Changing a minibinder against an RHS repeat protein

The target is an RHS repeat-associated core domain-containing protein from Pseudomonadota.

Target sequence: MFRYYDSECGRFTQPDPLKLGAGLNLYQYTPNPINWLDPLGLTCATLEYRHQIKPNKKTNKAELRRQIRRQISALNKILEEEGLEGLKKRINNYDDVLEQEGRSFVNKLDPAGAGKVWLHEPDMRVGGLPSDVLGIGHSRENSIIGGNAIRLAEDILAMPEHVDKFRYKLVFS

Starting binder sequence: MATKKQIEIVAEEPIMQAIEEGMPIEYIEGLEKATGSLEELKKEYLKYFPDPDDFDDVLELLN

Predicted complex (target, then binder):
Amino acid sequence: MFRYYDSECGRFTQPDPLKLGAGLNLYQYTPNPINWLDPLGLTCATLEYRHQIKPNKKTNKAELRRQIRRQISALNKILEEEGLEGLKKRINNYDDVLEQEGRSFVNKLDPAGAGKVWLHEPDMRVGGLPSDVLGIGHSRENSIIGGNAIRLAEDILAMPEHVDKFRYKLVFS
Amino acid sequence: MATKKQIEIVAEEPIMQAIEEGMPIEYIEGLEKATGSLEELKKEYLKYFPDPDDFDDVLELLN
């Protein structure tokens, strides 16, 4: 039997951490007032990913959520280790040279396979390092994530200093 | 016929989706219990996410 926790802003109680490592979710449900829940956004912020569905071009929604979760997990690790100030500093240090270093790093890796790319986690535009490459994913869905990166970087830079955790919302149009 | 490992990999995605979308706890528990086969999992998934193409997306994670 699984236990659950909501990695998003304390909506659910913490499950057994070993079960998350076994590929089952570890979220705990609790009807409890941790869900008082920062309605003012004082500690947790939502990163909104947006995608326009095109009738003639399939989007794999499950792959997209998987890749977004990995982005959020990587960003939350930076928040835990360096704070929002550290993340903002990384975002402000982004430039074309860093982007080129990231592409150069990936070009030295084994090919990801047809229709797939190595994933920067998080994307360099939102604070990743050139070497922050942790897995492979579908190139289509990664390009959707990349199309959100500049706006998300701007959103993060505008956040108040007390934000210490992210969740995501995925919006289709 | 899907292996037990394949069913567990596939099941993680809809369980995470249900949690993130704030679905009732009984639905999430239903998904956890429906890991006996992909057909059981799909049937439970479609109760709340009725577009079968969305479940096909979940199955594609095995590829």

All structures and binding effects here are computed predictions, which only experiments could confirm.

Problem 1. True or false: V58L strengthens the starting binder's predicted binding to the target.

Solution. False; predicted binding gets weaker. In binder helix 4, valine and leucine alike only graze target A62. The binder shifts, bringing its I19 and I25 to target Y5 and R3, while its E13 and Q17 lose their bonds to target R65, apparently a poor trade. The starting binder remains the reference, the best design so far, on which each step builds.

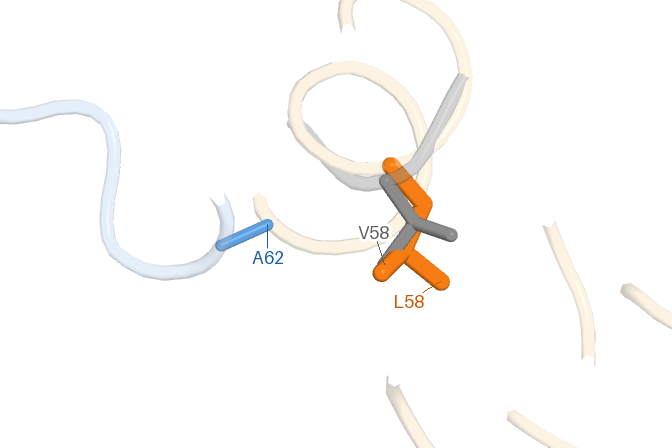
V58L near target A62, with the old binder laid onto the new pose, the old side chain gray, the new one orange and the target blue. Each close-up shows one of several predicted models, with close polar atoms joined by dashes; the description keeps to bonds found in a majority of the models.

Problem 2. Do E20T, E29A and V58T together improve predicted binding?

Solution. No, they make it far worse, and the binder cannot be placed reliably. Binder E20 had a salt bridge to target R69 and a hydrogen bond to target Y168, whereas binder E29 and V58 hardly met the target. Losing the charge at 20 is a plausible cause, but this step does not isolate it.

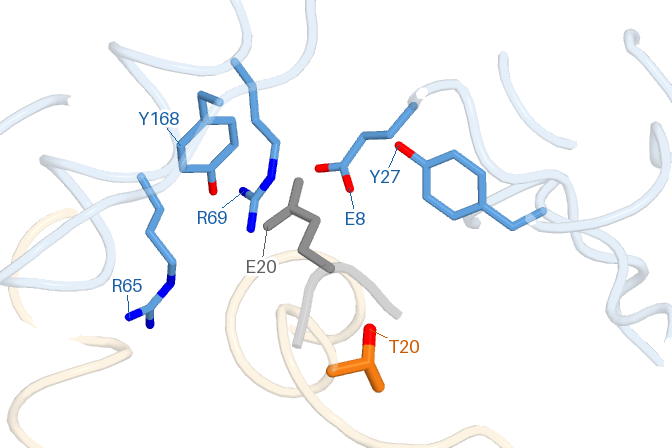
E20T laid onto the earlier pose, with target residues including R65, R69 and Y168.

Problem 3. State whether combining I19V, E20D and D57P is favourable or unfavourable for binding.

Solution. Strongly unfavourable in the prediction, which yields no dependable complex. Binder I19 only brushed target Y29, but binder E20 engaged target R69 and Y168, and binder D57 held target K58, N60 and K61. Proline removes the charge at 57 and may distort helix 4, though no single change can be blamed here.

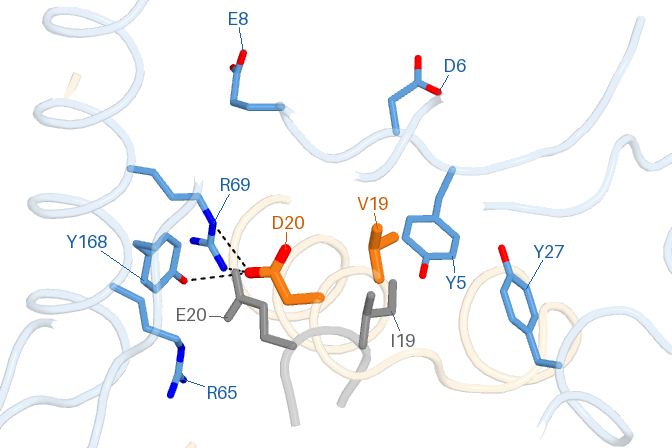
E20D and I19V, with target residues including Y5, R69 and Y168.

Problem 4. Does Q17E reduce the binder's affinity for the target?

Solution. Yes, predicted affinity drops sharply. In binder helix 1, the glutamine's hydrogen bond to target R65 becomes a salt bridge, but the binder moves and its E13 loses its own bridge to that arginine. The neighbouring acids may repel each other or compete for the same partner.

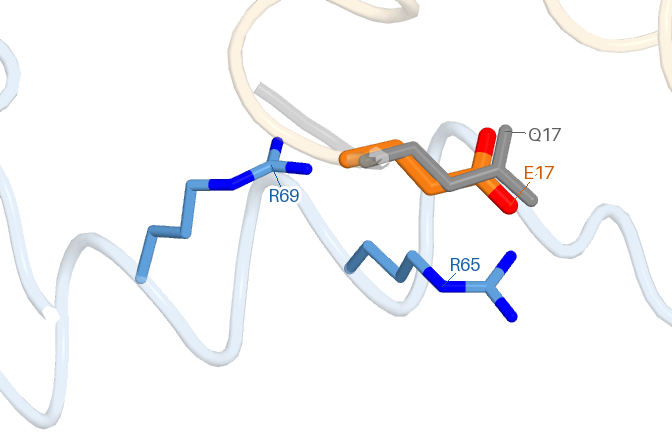
Q17E with target R65 and R69.

Problem 5. Tell me plainly whether E20D alone helps or harms binding.

Solution. It helps, according to the prediction. The shorter acid in helix 1 keeps the salt bridge to target R69 and still touches and hydrogen-bonds to target Y168, but no longer lies against the arginine. The binder repositions, perhaps because a shorter reach suits this site. The result also suggests that step 3 suffered from its other changes, or from the combination. E20D joins the reference.

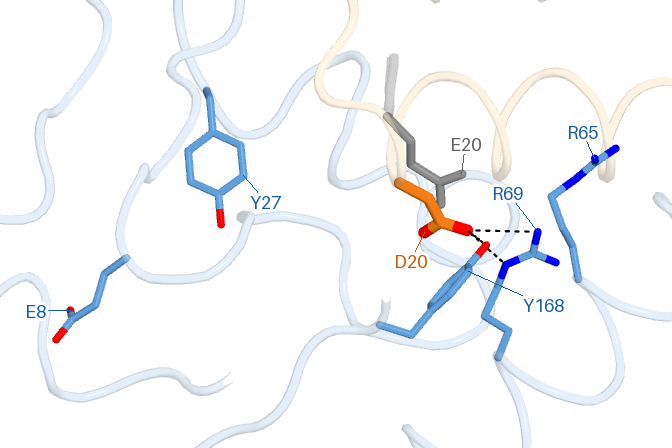
E20D with target residues including R65, R69 and Y168.

Problem 6. True or false: E13P strengthens binding to the target.

Solution. False; predicted binding gets much weaker, with no trustworthy placement. Binder E13 formed salt bridges with target R65 and R69. Proline cannot replace these, and its lack of a backbone amide hydrogen may also unsettle helix 1.

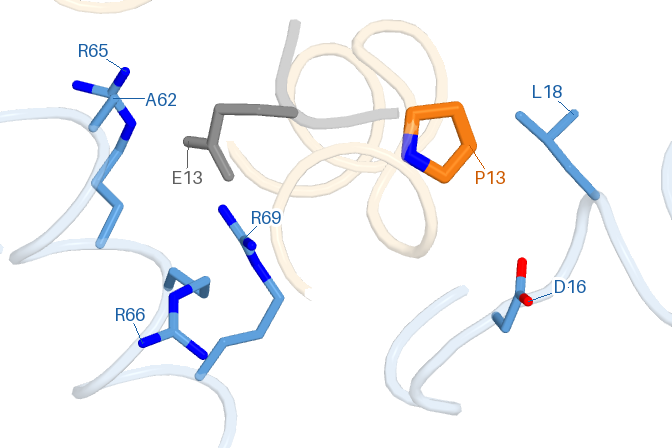
E13P laid onto the earlier pose, with target residues including A62, R65 and R69.

Problem 7. Does E32W improve binding to the target?

Solution. No, it makes modelled binding far worse, leaving the binder's position uncertain. In the reference, E32 of binder helix 2 forms a salt bridge with target R3. Tryptophan removes the charge and may be too bulky for the site.

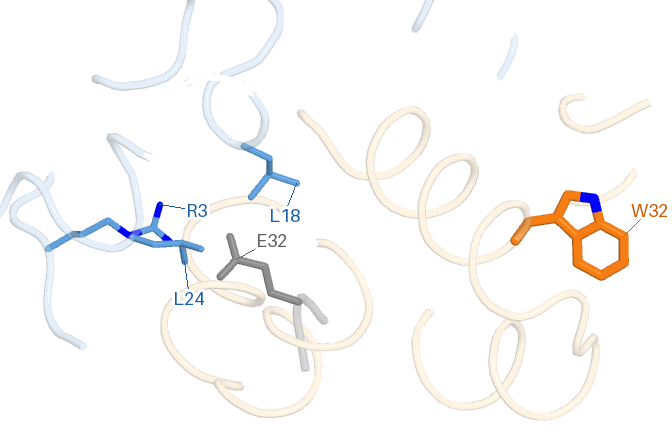
E32W laid onto the earlier pose, with target R3, L18 and L24.

Problem 8. State whether I25D is favourable or unfavourable for binding.

Solution. Neither; the prediction looks neutral. I25 of binder helix 2 rests against target R3, Y4 and Y5, whereas the aspartate finds no lasting partner in the shifted complex. The contacts do not explain why this loss is tolerated. The reference keeps I25.

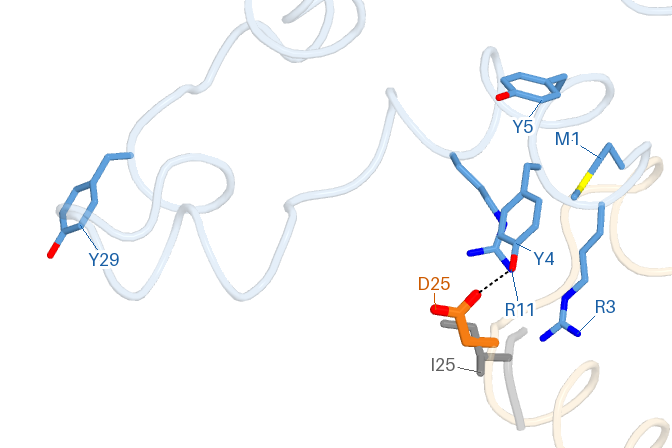
I25D with target residues including R3, Y4, Y5 and Y29.

Problem 9. Do E12I, P24M and L61I together reduce the binder's affinity?

Solution. Yes, computed affinity falls steeply, and no reliable arrangement emerges. Binder E12 in helix 1 and P24 in a loop had no consistent target partners, while binder L61 in helix 4 sat against target A62 and E63. Isoleucine branches nearer the backbone and may fit poorly there, or losing proline may loosen the loop. This step cannot separate the effects.

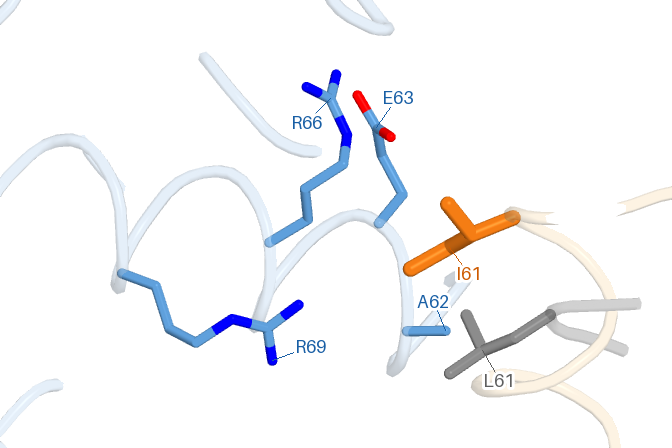
L61I with target A62, E63, R66 and R69.

Problem 10. Tell me plainly whether D57H helps or harms binding.

Solution. It greatly harms predicted binding. Histidine in helix 4 still touches target N60, but gives up the salt bridge to target K58 and the hydrogen bonds to N60 and the backbone of target K61. As the binder shifts, its D53 picks up target K58 and its L61 leaves target E63. A replacement salt bridge seems insufficient to make up for the aspartate's network.

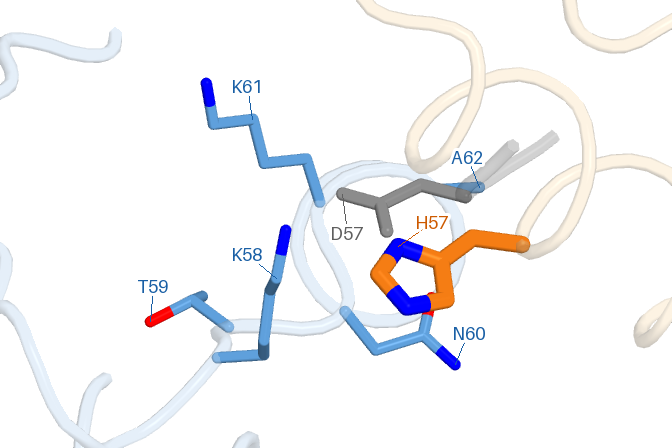
D57H with target residues K58 through A62.

Problem 11. True or false: I28A strengthens binding to the target.

Solution. False; binding is predicted to weaken greatly, and the complex becomes uncertain. I28 of binder helix 2 leans on target Y5. Alanine is probably too small to cover that aromatic side chain, and may also support the binder's own fold less well.

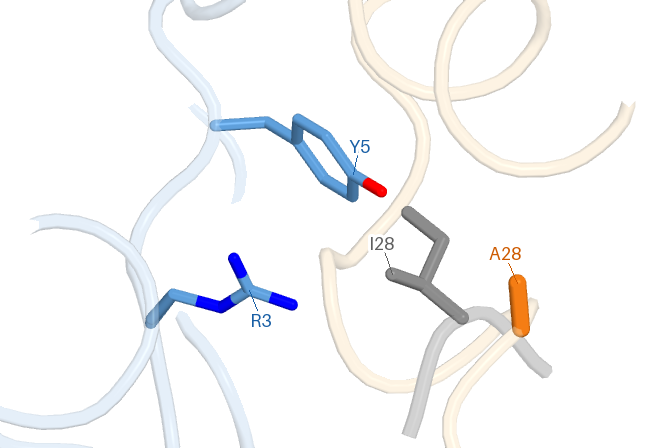
I28A laid onto the earlier pose, with target R3 and Y5.

Problem 12. Do I19K, E29D and L61A together improve binding?

Solution. No, they make predicted binding much worse. The lysine in helix 1 gains contact with target Y5, but the aspartate in helix 2 loses a faint touch on target R3, and the alanine lets go of target A62 and E63. In the shifted complex, binder E32 loses its bridge to target R3, and binder D57 its backbone hydrogen bond to target N60. Together with step 9, this hints that L61 matters, although neither step isolates it.

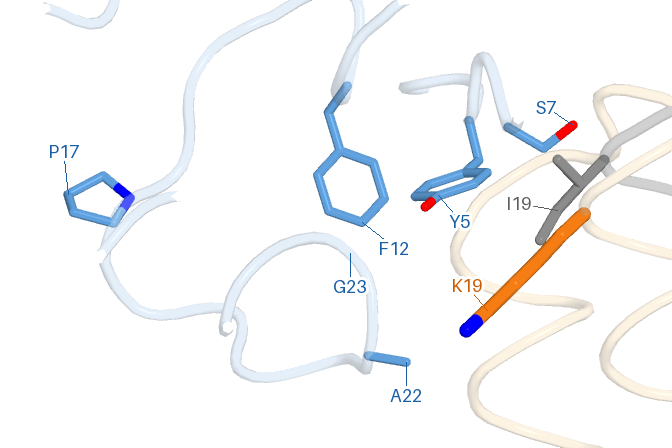
I19K with target residues including Y5, S7 and F12.

Problem 13. State whether M23A is favourable or unfavourable for binding.

Solution. Favourable, as modelled. Neither methionine nor alanine at this binder loop position keeps in contact with the target, so direct contacts do not explain the gain. The pose changes, and a smaller side chain may let helices 1 and 2 settle better. M23A joins E20D in the reference.

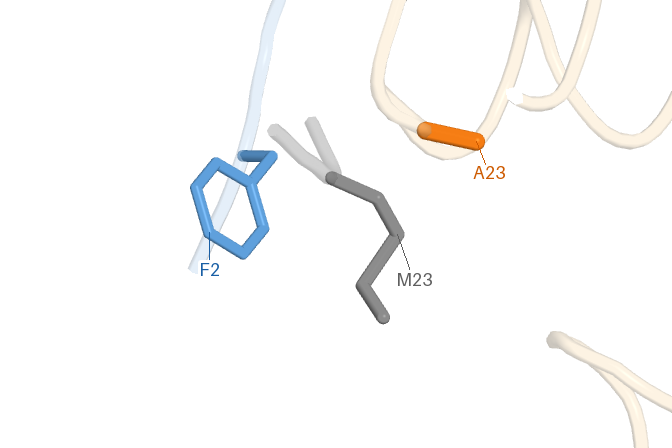
M23A with target F2.

Problem 14. Do P14V, Y27F and E44V together reduce the binder's affinity?

Solution. No, predicted affinity increases. These positions, in binder helices 1, 2 and 3 respectively, have no persistent target contact before or after. The binder shifts, however, and its V58 now nestles against target A62. Removing proline might regularise helix 1, and the more hydrophobic side chains might firm up the fold, but the credit belongs to the set. All three enter the reference.

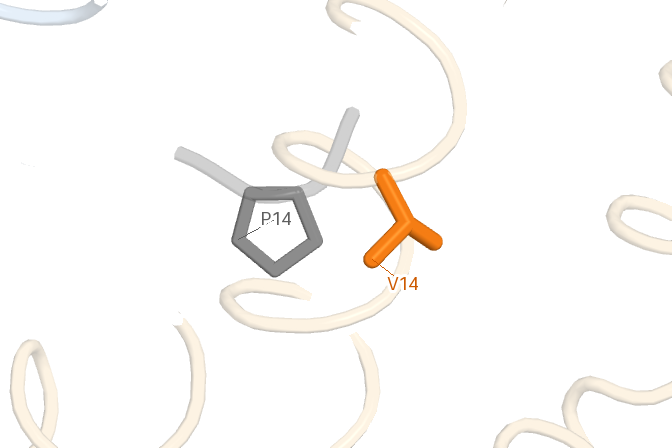
P14V, with no target residue near enough to draw.

Problem 15. Tell me plainly whether E32S helps or harms binding.

Solution. Neither, really; predicted binding is about the same. Binder E32 now hydrogen-bonds to target Y5, and serine loses that contact as the binder moves. The acid seems dispensable, suggesting that bulk was tryptophan's trouble in step 7, although the reference differed then. E32 stays.

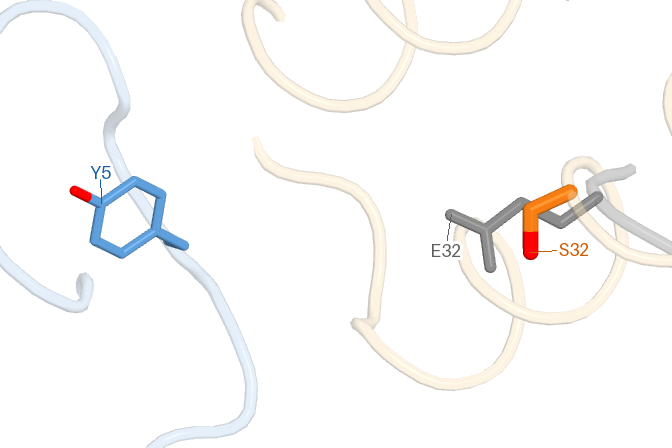
E32S with target Y5.

Problem 16. True or false: D57M strengthens binding to the target.

Solution. False; computed binding gets far weaker. Methionine lies along target K58, N60 and K61 and keeps the backbone hydrogen bond to N60, but loses the K58 salt bridge and the bond to the K61 backbone. The binder shifts, and its D20 loses a backbone hydrogen bond to target R167. As with histidine, mere contact appears a poor substitute for a carboxylate where this target loop enters a helix.

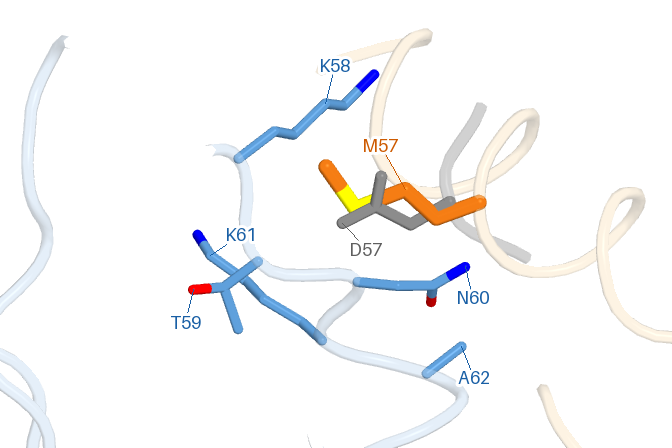
D57M with target residues K58 through A62.

The best design is the reference from step 14, carrying P14V, E20D, M23A, Y27F and E44V. Its predicted binding is far better than the starting binder's, and its interface is modelled with confidence.

Final binder sequence: MATKKQIEIVAEEVIMQAIDEGAPIEFIEGLEKATGSLEELKKVYLKYFPDPDDFDDVLELLN

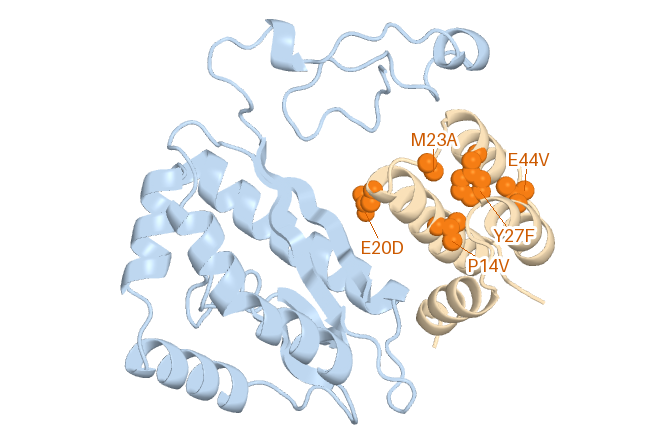
The final complex, with the target pale blue, the binder pale orange and side chains that differ from the start as orange spheres.

The predictions favour well-placed acids facing this target's basic residues. In binder helix 1, that means E13 for target R65 and R69, the short D20 for target R69 and Y168, and neutral Q17 beside target R65. In helix 4, they favour D57 for target K58, N60 and K61, with binder D54 and E60 adding polar contacts that were never varied.

Hydrophobic side chains complete the modelled interface: binder I28 and I19 at target Y5, and binder V58 and L61 at target A62. Binder positions 25 and 32 tolerate aspartate and serine respectively, and changes outside the contact surface can help. The predictions argue against proline at 13, another acid at 17, alanine at 28, tryptophan at 32, leucine at 58 and giving up the aspartate at 57.